# Tuning a minibinder against an SH3 domain-containing protein

The target is a histone acetyltransferase Rv0428c-like SH3 domain-containing protein from Propionibacteriales, possibly just one domain of it: MQLTPAHLGERVVVRRILPGESGPSGGPAMTDVLGVLEEWGQDTIRVRRADGLLVEIALADAVSGKPIPPPPQPHRRRRPAPE

The starting minibinder has 70 residues: QEYENLSEDMREWLDYLLGIASPDWLRQMNGDLESIVRSYGEEAREYAESEEEFRRFKRVFLEMLKKALQ

The two are predicted to dock like this:
């Protein structure tokens, strides 16, 4: 499944090619980026990771992607605020 | 047993990440599971109670990914 601008604002995972190198011997290196799809530009998309980092990905390098659930919240106890 | 020693926050992160990294999704990465553990797990680092717990979390994640691919 391919991501589209309709996924703007949703949390996604994007599998991207690493064009710098990393994939010697003829295969491209790939990595996954998880975050909220915040921007869809002419040639790039931008994904905001939960730690706040904004990752820019060239559309030509985006091999695959899918929507994913929101990340866990950093709360250990919700109703009682423990000591 | 290492899973049971993880904090509640780390277990929640582990379950979340395993739901994303399904076997079909994993098979496209040439089986470099350690790379997946590093990249997917980095956001969870802030929620670990200690560096030792984060290392345990990553070991458990790797083990469960290996089982998922079998």
């Amino acid at each position: 499944m391919q991501l589209t601008p309709a996924h703007l604002g949703e949390r996604v995972v994007v599998r991207r090619i690493l064009p710098g190198e990393s994939g010697p011997s003829g295969g491209p290196a790939m990595t996954d980026v998880l975050g909220v799809l915040e921007e869809w530009g002419q040639d790039t998309i931008r994904v905001r990771r939960a730690d706040g980092l904004l990752v820019e990905i060239a559309l030509a390098d985006a091999v695959s992607g899918k929507p994913i659930p929101p990340p866990p919240q950093p709360h250990r106890r919700r109703r009682p605020a423990p000591e | 047993q290492e899973y049971e020693n993880l904090s509640e926050d780390m277990r929640e992160w582990l379950d979340y990440l395993l739901g994303i990294a399904s076997p079909d999704w994993l098979r496209q990465m040439n089986g470099d599971l350690e790379s997946i553990v590093r990249s997917y797990g980095e956001e969870a680092r802030e929620y670990a109670e200690s560096e030792e717990e984060f290392r345990r979390f990553k070991r458990v994640f790797l083990e469960m990914l290996k089982k998922a691919l079998q």

The target site combines strands, carrying Arg11, Val13, Arg15, Asp32, Leu34 and Lys66, with loops that include a proline run from Pro69 to Pro72. Every structure here is computed, and every verdict on binding is inferred from those models, not measured.

Each mutant is compared with the template, the best design so far. Substituted residues belong to the binder, and the partners they touch belong to the target.

## 1. Y40W and G41S

Tyr40, in helix 3, hydrogen-bonds to Asp32 and rests against Leu34; Gly41 has no lasting partner. With Y40W and G41S, is binding tightened or loosened?

Tightened, by the look of the prediction, and this mutant becomes the template. Trp40 keeps both contacts and adds Val13, while Ser41 makes no lasting contact. Binder Gln28 also gains a hydrogen bond to target Ser64. The larger ring plausibly covers more hydrophobic surface, though neither substitution is tested alone.

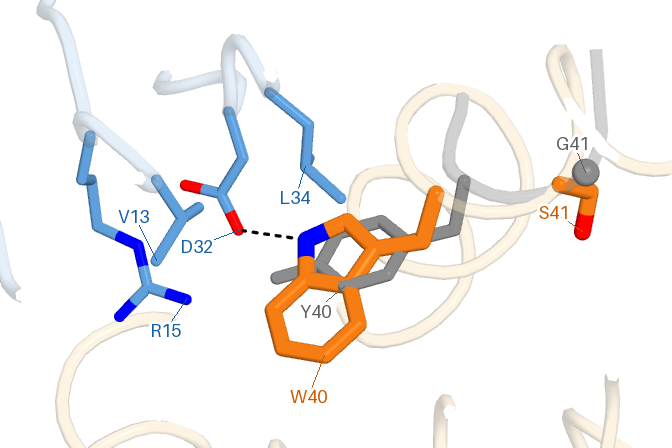
Y40W and G41S, with old side chains in gray, new ones in orange, and target Val13, Arg15, Asp32 and Leu34 in blue. Each close-up shows one of several predicted models, with close polar atoms joined by dashes; the discussion ignores those that don't recur across predictions.

## 2. E12R and I20E

In helix 1, Glu12 hydrogen-bonds to His75, while Ile20 lies against Ile68 and Pro69. Any binding penalty from E12R and I20E?

None is predicted, and no bonus either, so the template stays. Arg12 meets Pro72, and Glu20 keeps its position's contacts while adding a salt bridge to Lys66. That bridge may only repay the cost of drawing a charge out of water.

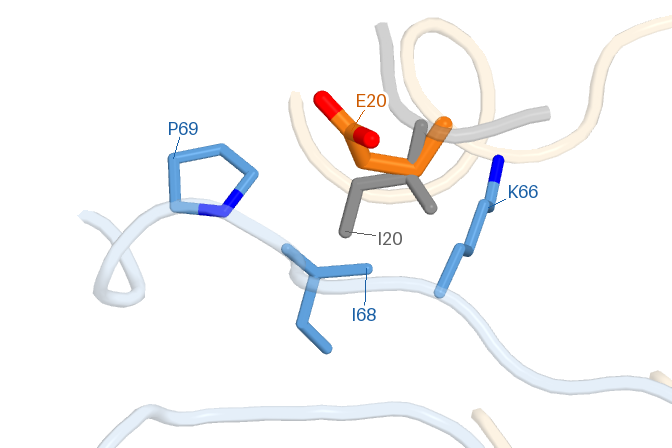
I20E beside target Lys66, Ile68 and Pro69.

## 3. D9S, I20V and E43D

Asp9 touches Pro74 and His75, Ile20 touches Ile68 and Pro69, and Glu43 pairs with Arg11. Do D9S, I20V and E43D hurt binding?

Yes, they hurt predicted binding and are dropped. Ser9 bonds to His75, and Asp43 pairs with both Arg11 and Arg49, but positions 9 and 20 lose their proline contacts. Lost packing may outweigh the added salt bridge.

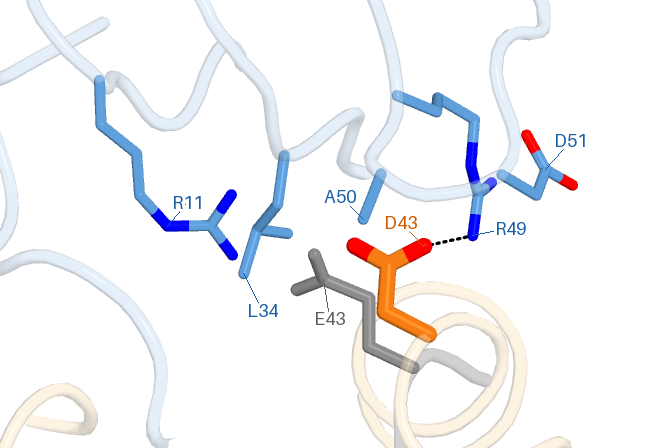
E43D with target Arg11, Arg49 and Ala50.

## 4. W13F, Y16W and W40Y

Trp13 covers Pro71 and Pro72, Tyr16 lines the proline run and hydrogen-bonds to Arg11, and Trp40 reaches Val13. Should W13F, Y16W and W40Y together count as a gain of binding?

No, the mutant loses binding in the model. Phe13 gives up Pro71, Trp16 the Arg11 bond, and Tyr40 Val13. Binder Glu43 also loses its salt bridge. Aromatic rings suit prolines, but their shapes seem not to be interchangeable here.

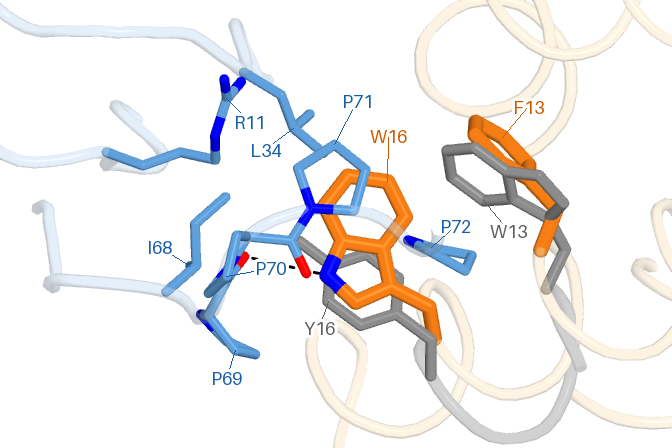
Y16W and W13F with target Arg11 and Pro69 through Pro72.

## 5. D32E, I36T and E42K

The binder's own Asp32, in a loop, touches Pro24. In helix 3, Ile36 grazes Arg15 and target Asp32, and Glu42 grazes Arg49. With D32E, I36T and E42K, is binding tightened or loosened?

Loosened, the prediction suggests. Glu32 and Thr36 keep similar contacts, but Lys42 puts a positive charge near Arg49, making repulsion one likely contributor.

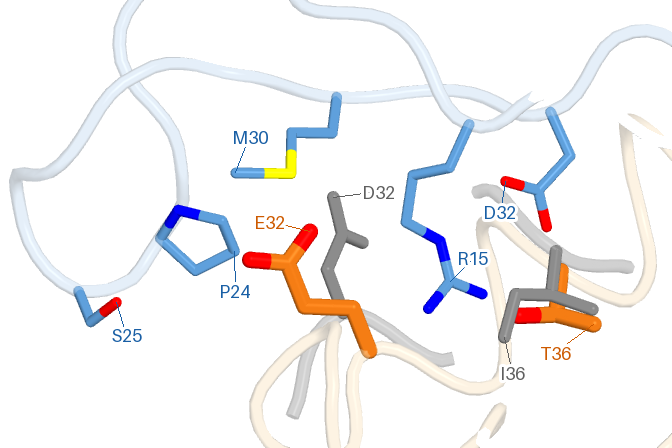
D32E and I36T near target Arg15, Pro24 and Asp32.

## 6. W25Y and Y47I

Trp25, in helix 2, spans Val13, Arg15 and Ser64 through Lys66, and hydrogen-bonds to Asp32. Tyr47 touches Pro74 and Arg77. Any binding penalty from W25Y and Y47I?

The model shows neither penalty nor bonus, and the template stands. Tyr25 keeps Val13, Arg15 and Lys66, while Ile47 keeps Pro74. The surviving contacts may be the ones that matter most.

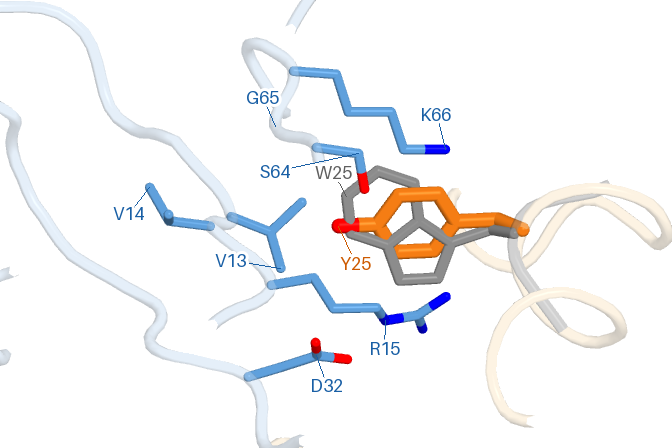
W25Y among target Val13, Arg15, Asp32 and Lys66.

## 7. M29K and W40Y

Met29, in helix 2, rests on Arg15, Met30 and Thr31, and Trp40 covers Val13, Asp32 and Leu34. Do M29K and W40Y hurt binding?

Yes, computed binding suffers. Lys29 bonds to the Met30 backbone but leaves Thr31, and Tyr40 again misses Val13. Either the smaller ring or a positive charge beside Arg15 could be responsible.

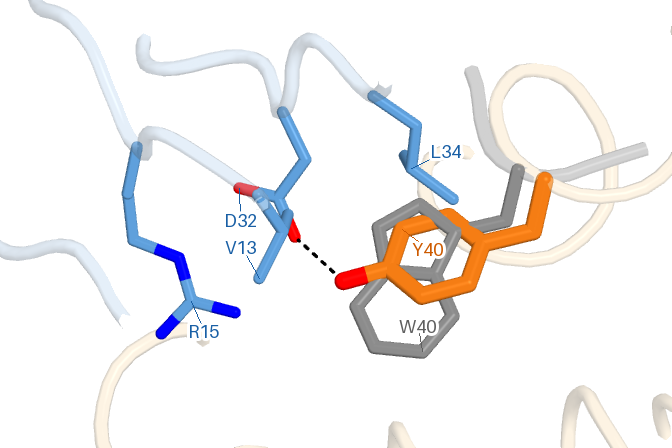
W40Y with target Val13, Asp32 and Leu34.

## 8. S35D and E42A

In helix 3, Ser35 hydrogen-bonds to the Met30 backbone, and Glu42 skims Arg49. Should the S35D and E42A mutant be considered a gain-of-binding variant?

No, the predicted effect is neutral, and it is not kept. Asp35 bonds to Thr31 instead, and Ala42 stays peripheral. Binder Glu43 gains Leu34 while binder Gln28 loses Arg15, so the changes may cancel.

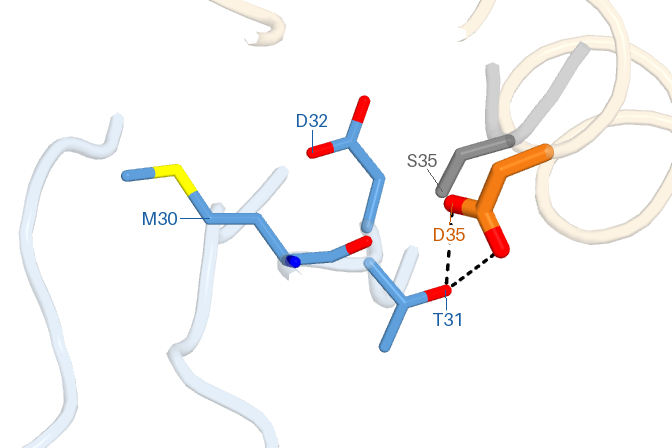
S35D beside target Met30, Thr31 and Asp32.

## 9. S39H and E49L

Ser39 sits against target Asp32, while loop residue Glu49 has no stable partner. With S39H and E49L, is binding tightened or loosened?

Loosened, judging by the model. His39 shifts to Thr31, and Leu49 remains unengaged. Histidine may be too bulky for serine's spot, though the contacts offer no clear explanation.

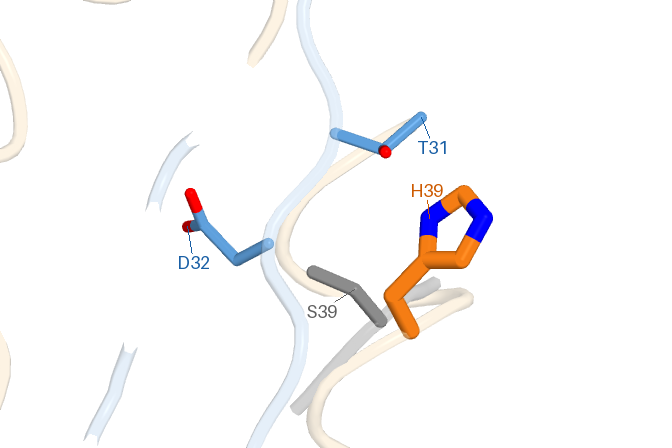
S39H with target Thr31 and Asp32.

## 10. E12A and S35A

Glu12 hydrogen-bonds to His75, and Ser35 to the Met30 backbone. Any binding penalty from E12A and S35A?

None is expected, nor any bonus, so the template holds. Both bonds vanish, Ala12 meets Pro72, and binder Glu49 pairs with target Arg78. The lost bonds appear dispensable or easily offset.

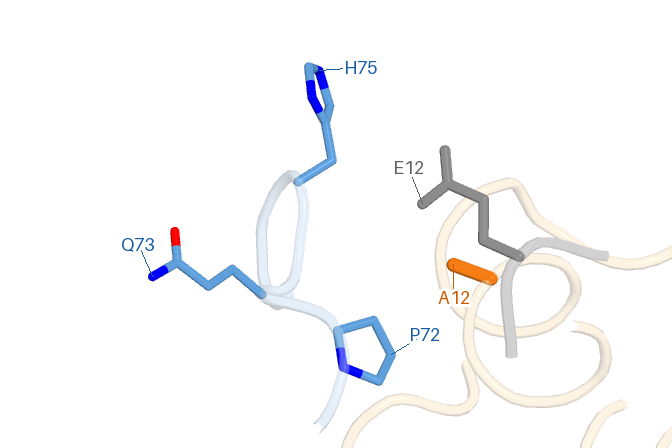
E12A near target Pro72, Gln73 and His75.

## 11. Y16I and M29Q

Tyr16 lines the proline run and bonds to Arg11 and the Pro69 backbone; Met29 covers Arg15, Met30 and Thr31. Do Y16I and M29Q hurt binding?

Yes, modelled binding weakens. Ile16 reaches only Pro72, and Gln29 only Arg15, albeit with a hydrogen bond. Both surrender packing, which probably explains the decline.

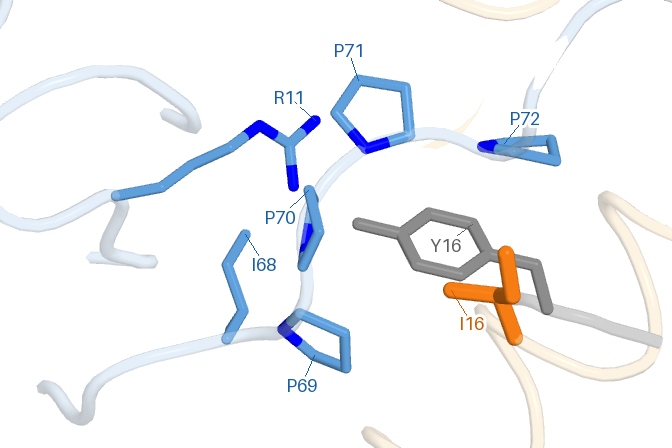
Y16I with target Arg11 and Pro69 through Pro72.

## 12. E8M, Y16F and M29I

Glu8 hydrogen-bonds to His75, Tyr16 bonds to Arg11 and Pro69, and Met29 extends to Thr31. Should E8M, Y16F and M29I count as a gain of binding?

No, they bring a predicted loss. Phe16 keeps the prolines but, lacking a hydroxyl, forfeits the hydrogen bonds. Met8 loses its bond too, and Ile29 leaves Thr31. The hydroxyl may matter, but its effect is not isolated.

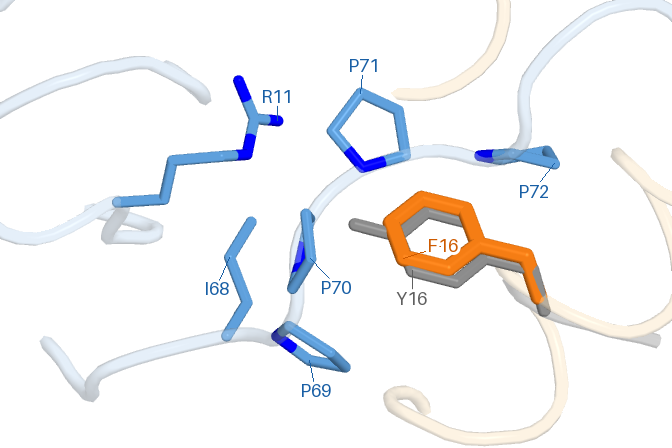
Y16F with target Arg11 and Pro69 through Pro72.

## 13. D9N, L17Y and Y47F

Asp9 touches Pro74 and His75, Tyr47 touches Pro74 and Arg77, and Leu17, in helix 1, has no regular partner. With D9N, L17Y and Y47F, is binding tightened or loosened?

Tightened, according to the prediction, and this mutant becomes the template. Asn9 disengages, Phe47 only brushes Pro74, and Tyr17 grazes Leu34. Meanwhile, binder Trp25 settles against target Asp32, and binder Glu43 against Leu34. Better seating on the strands is possible, but the substituted residues' own contacts do not explain the gain.

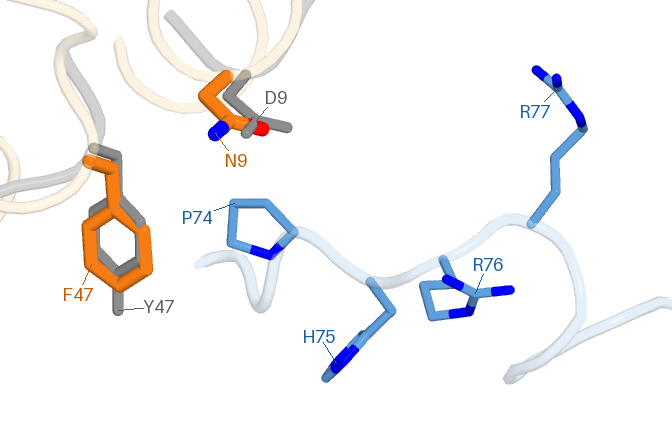
Y47F and D9N near target Pro74 through Arg77.

## 14. E12K, N30G and I36L

Glu12 now rests on Pro72, the backbone of loop residue Asn30 bonds to Ser25, and Ile36 grazes Arg15 and target Asp32. Any binding penalty from E12K, N30G and I36L?

Yes, a predicted penalty. Lys12 only skims the target, Gly30 loses Ser25, and Leu36 stays marginal. Glycine may make the loop too flexible, and new contacts with target His75 apparently fail to compensate.

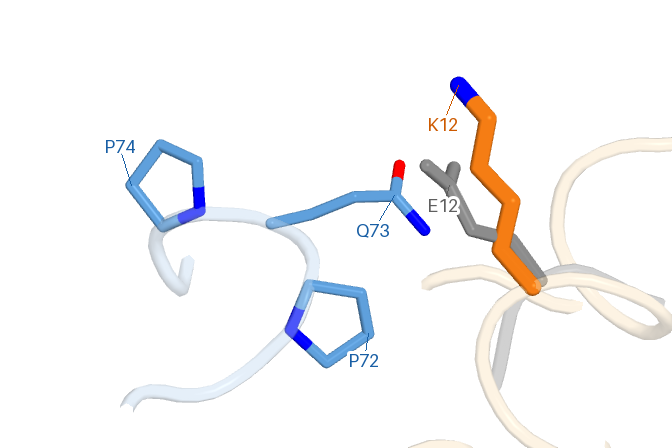
E12K near target Pro72, Gln73 and Pro74.

## 15. Q28T, N30L and I36Y

Gln28, in helix 2, hydrogen-bonds to Arg15 and Ser64, Asn30 bonds to Ser25, and Ile36 scarcely reaches the strands. Do Q28T, N30L and I36Y hurt binding?

Yes, predicted binding falls sharply. Thr28 keeps only the Arg15 bond, Leu30 loses Ser25, and binder Ile20 and Ser35 lose hydrogen bonds as well. Tyr36 adds bulk without new contacts and may disturb how the helices sit.

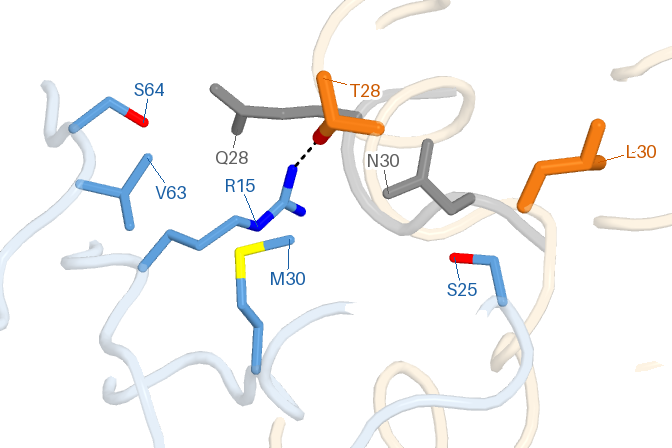
Q28T and N30L with target Arg15, Ser25 and Ser64.

## 16. S22T and S39A

Loop residue Ser22 brushes Lys66, and Ser39 sits against target Asp32. Should the S22T and S39A mutant be considered a gain-of-binding variant?

No, computed binding is essentially unchanged, and the template stays. Both new residues keep the old contacts, suggesting that position 39 can do without a hydroxyl.

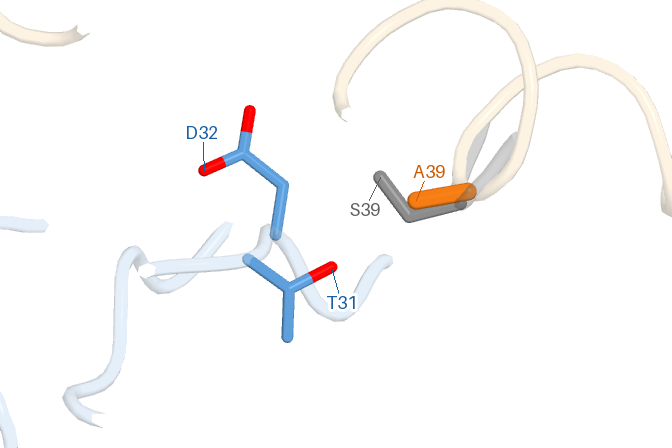
S39A beside target Thr31 and Asp32.

## What the target wants

The best design is mutant 13, carrying D9N, L17Y, Y40W, G41S and Y47F. Its interface is confidently modelled, and it is predicted to bind far better than the start: QEYENLSENMREWLDYYLGIASPDWLRQMNGDLESIVRSWSEEAREFAESEEEFRRFKRVFLEMLKKALQ

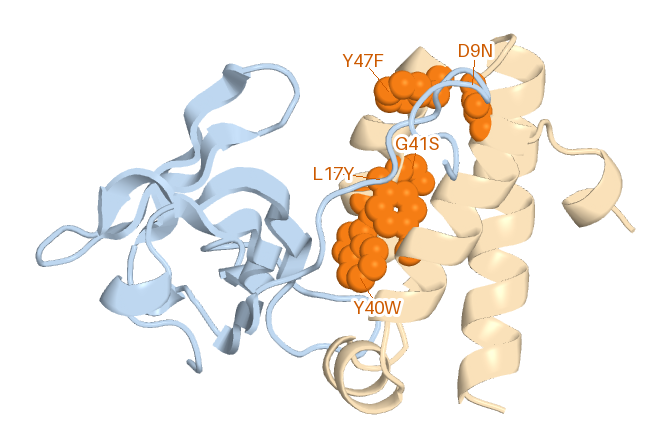
The final complex, with the target pale blue, the binder pale orange, and side chains that differ from the start as orange spheres.

The predictions favor aromatic side chains on both the proline run and the strands, though substitutions always come in groups, so single-position lessons remain inferences. On the binder, Trp13 and Tyr16 cover the prolines, with Tyr16 also bonding to target Arg11. Trp40 covers target Val13 and Leu34 while bonding to Asp32. Position 25 supplies another ring, where tyrosine appears tolerable in place of tryptophan.

Around these anchors, the models favor binder Met29 for flexible hydrophobic packing, Gln28 and Asn30 for hydrogen bonds, Glu43 opposite target Arg11, and a small residue at position 39. Binder contacts with target Pro74 through Arg77 seem expendable. The predictions discourage trimming the packing at binder positions 16, 29 and 40, crowding positions 36 and 39, and placing positive charges beside target Arg15 or Arg49.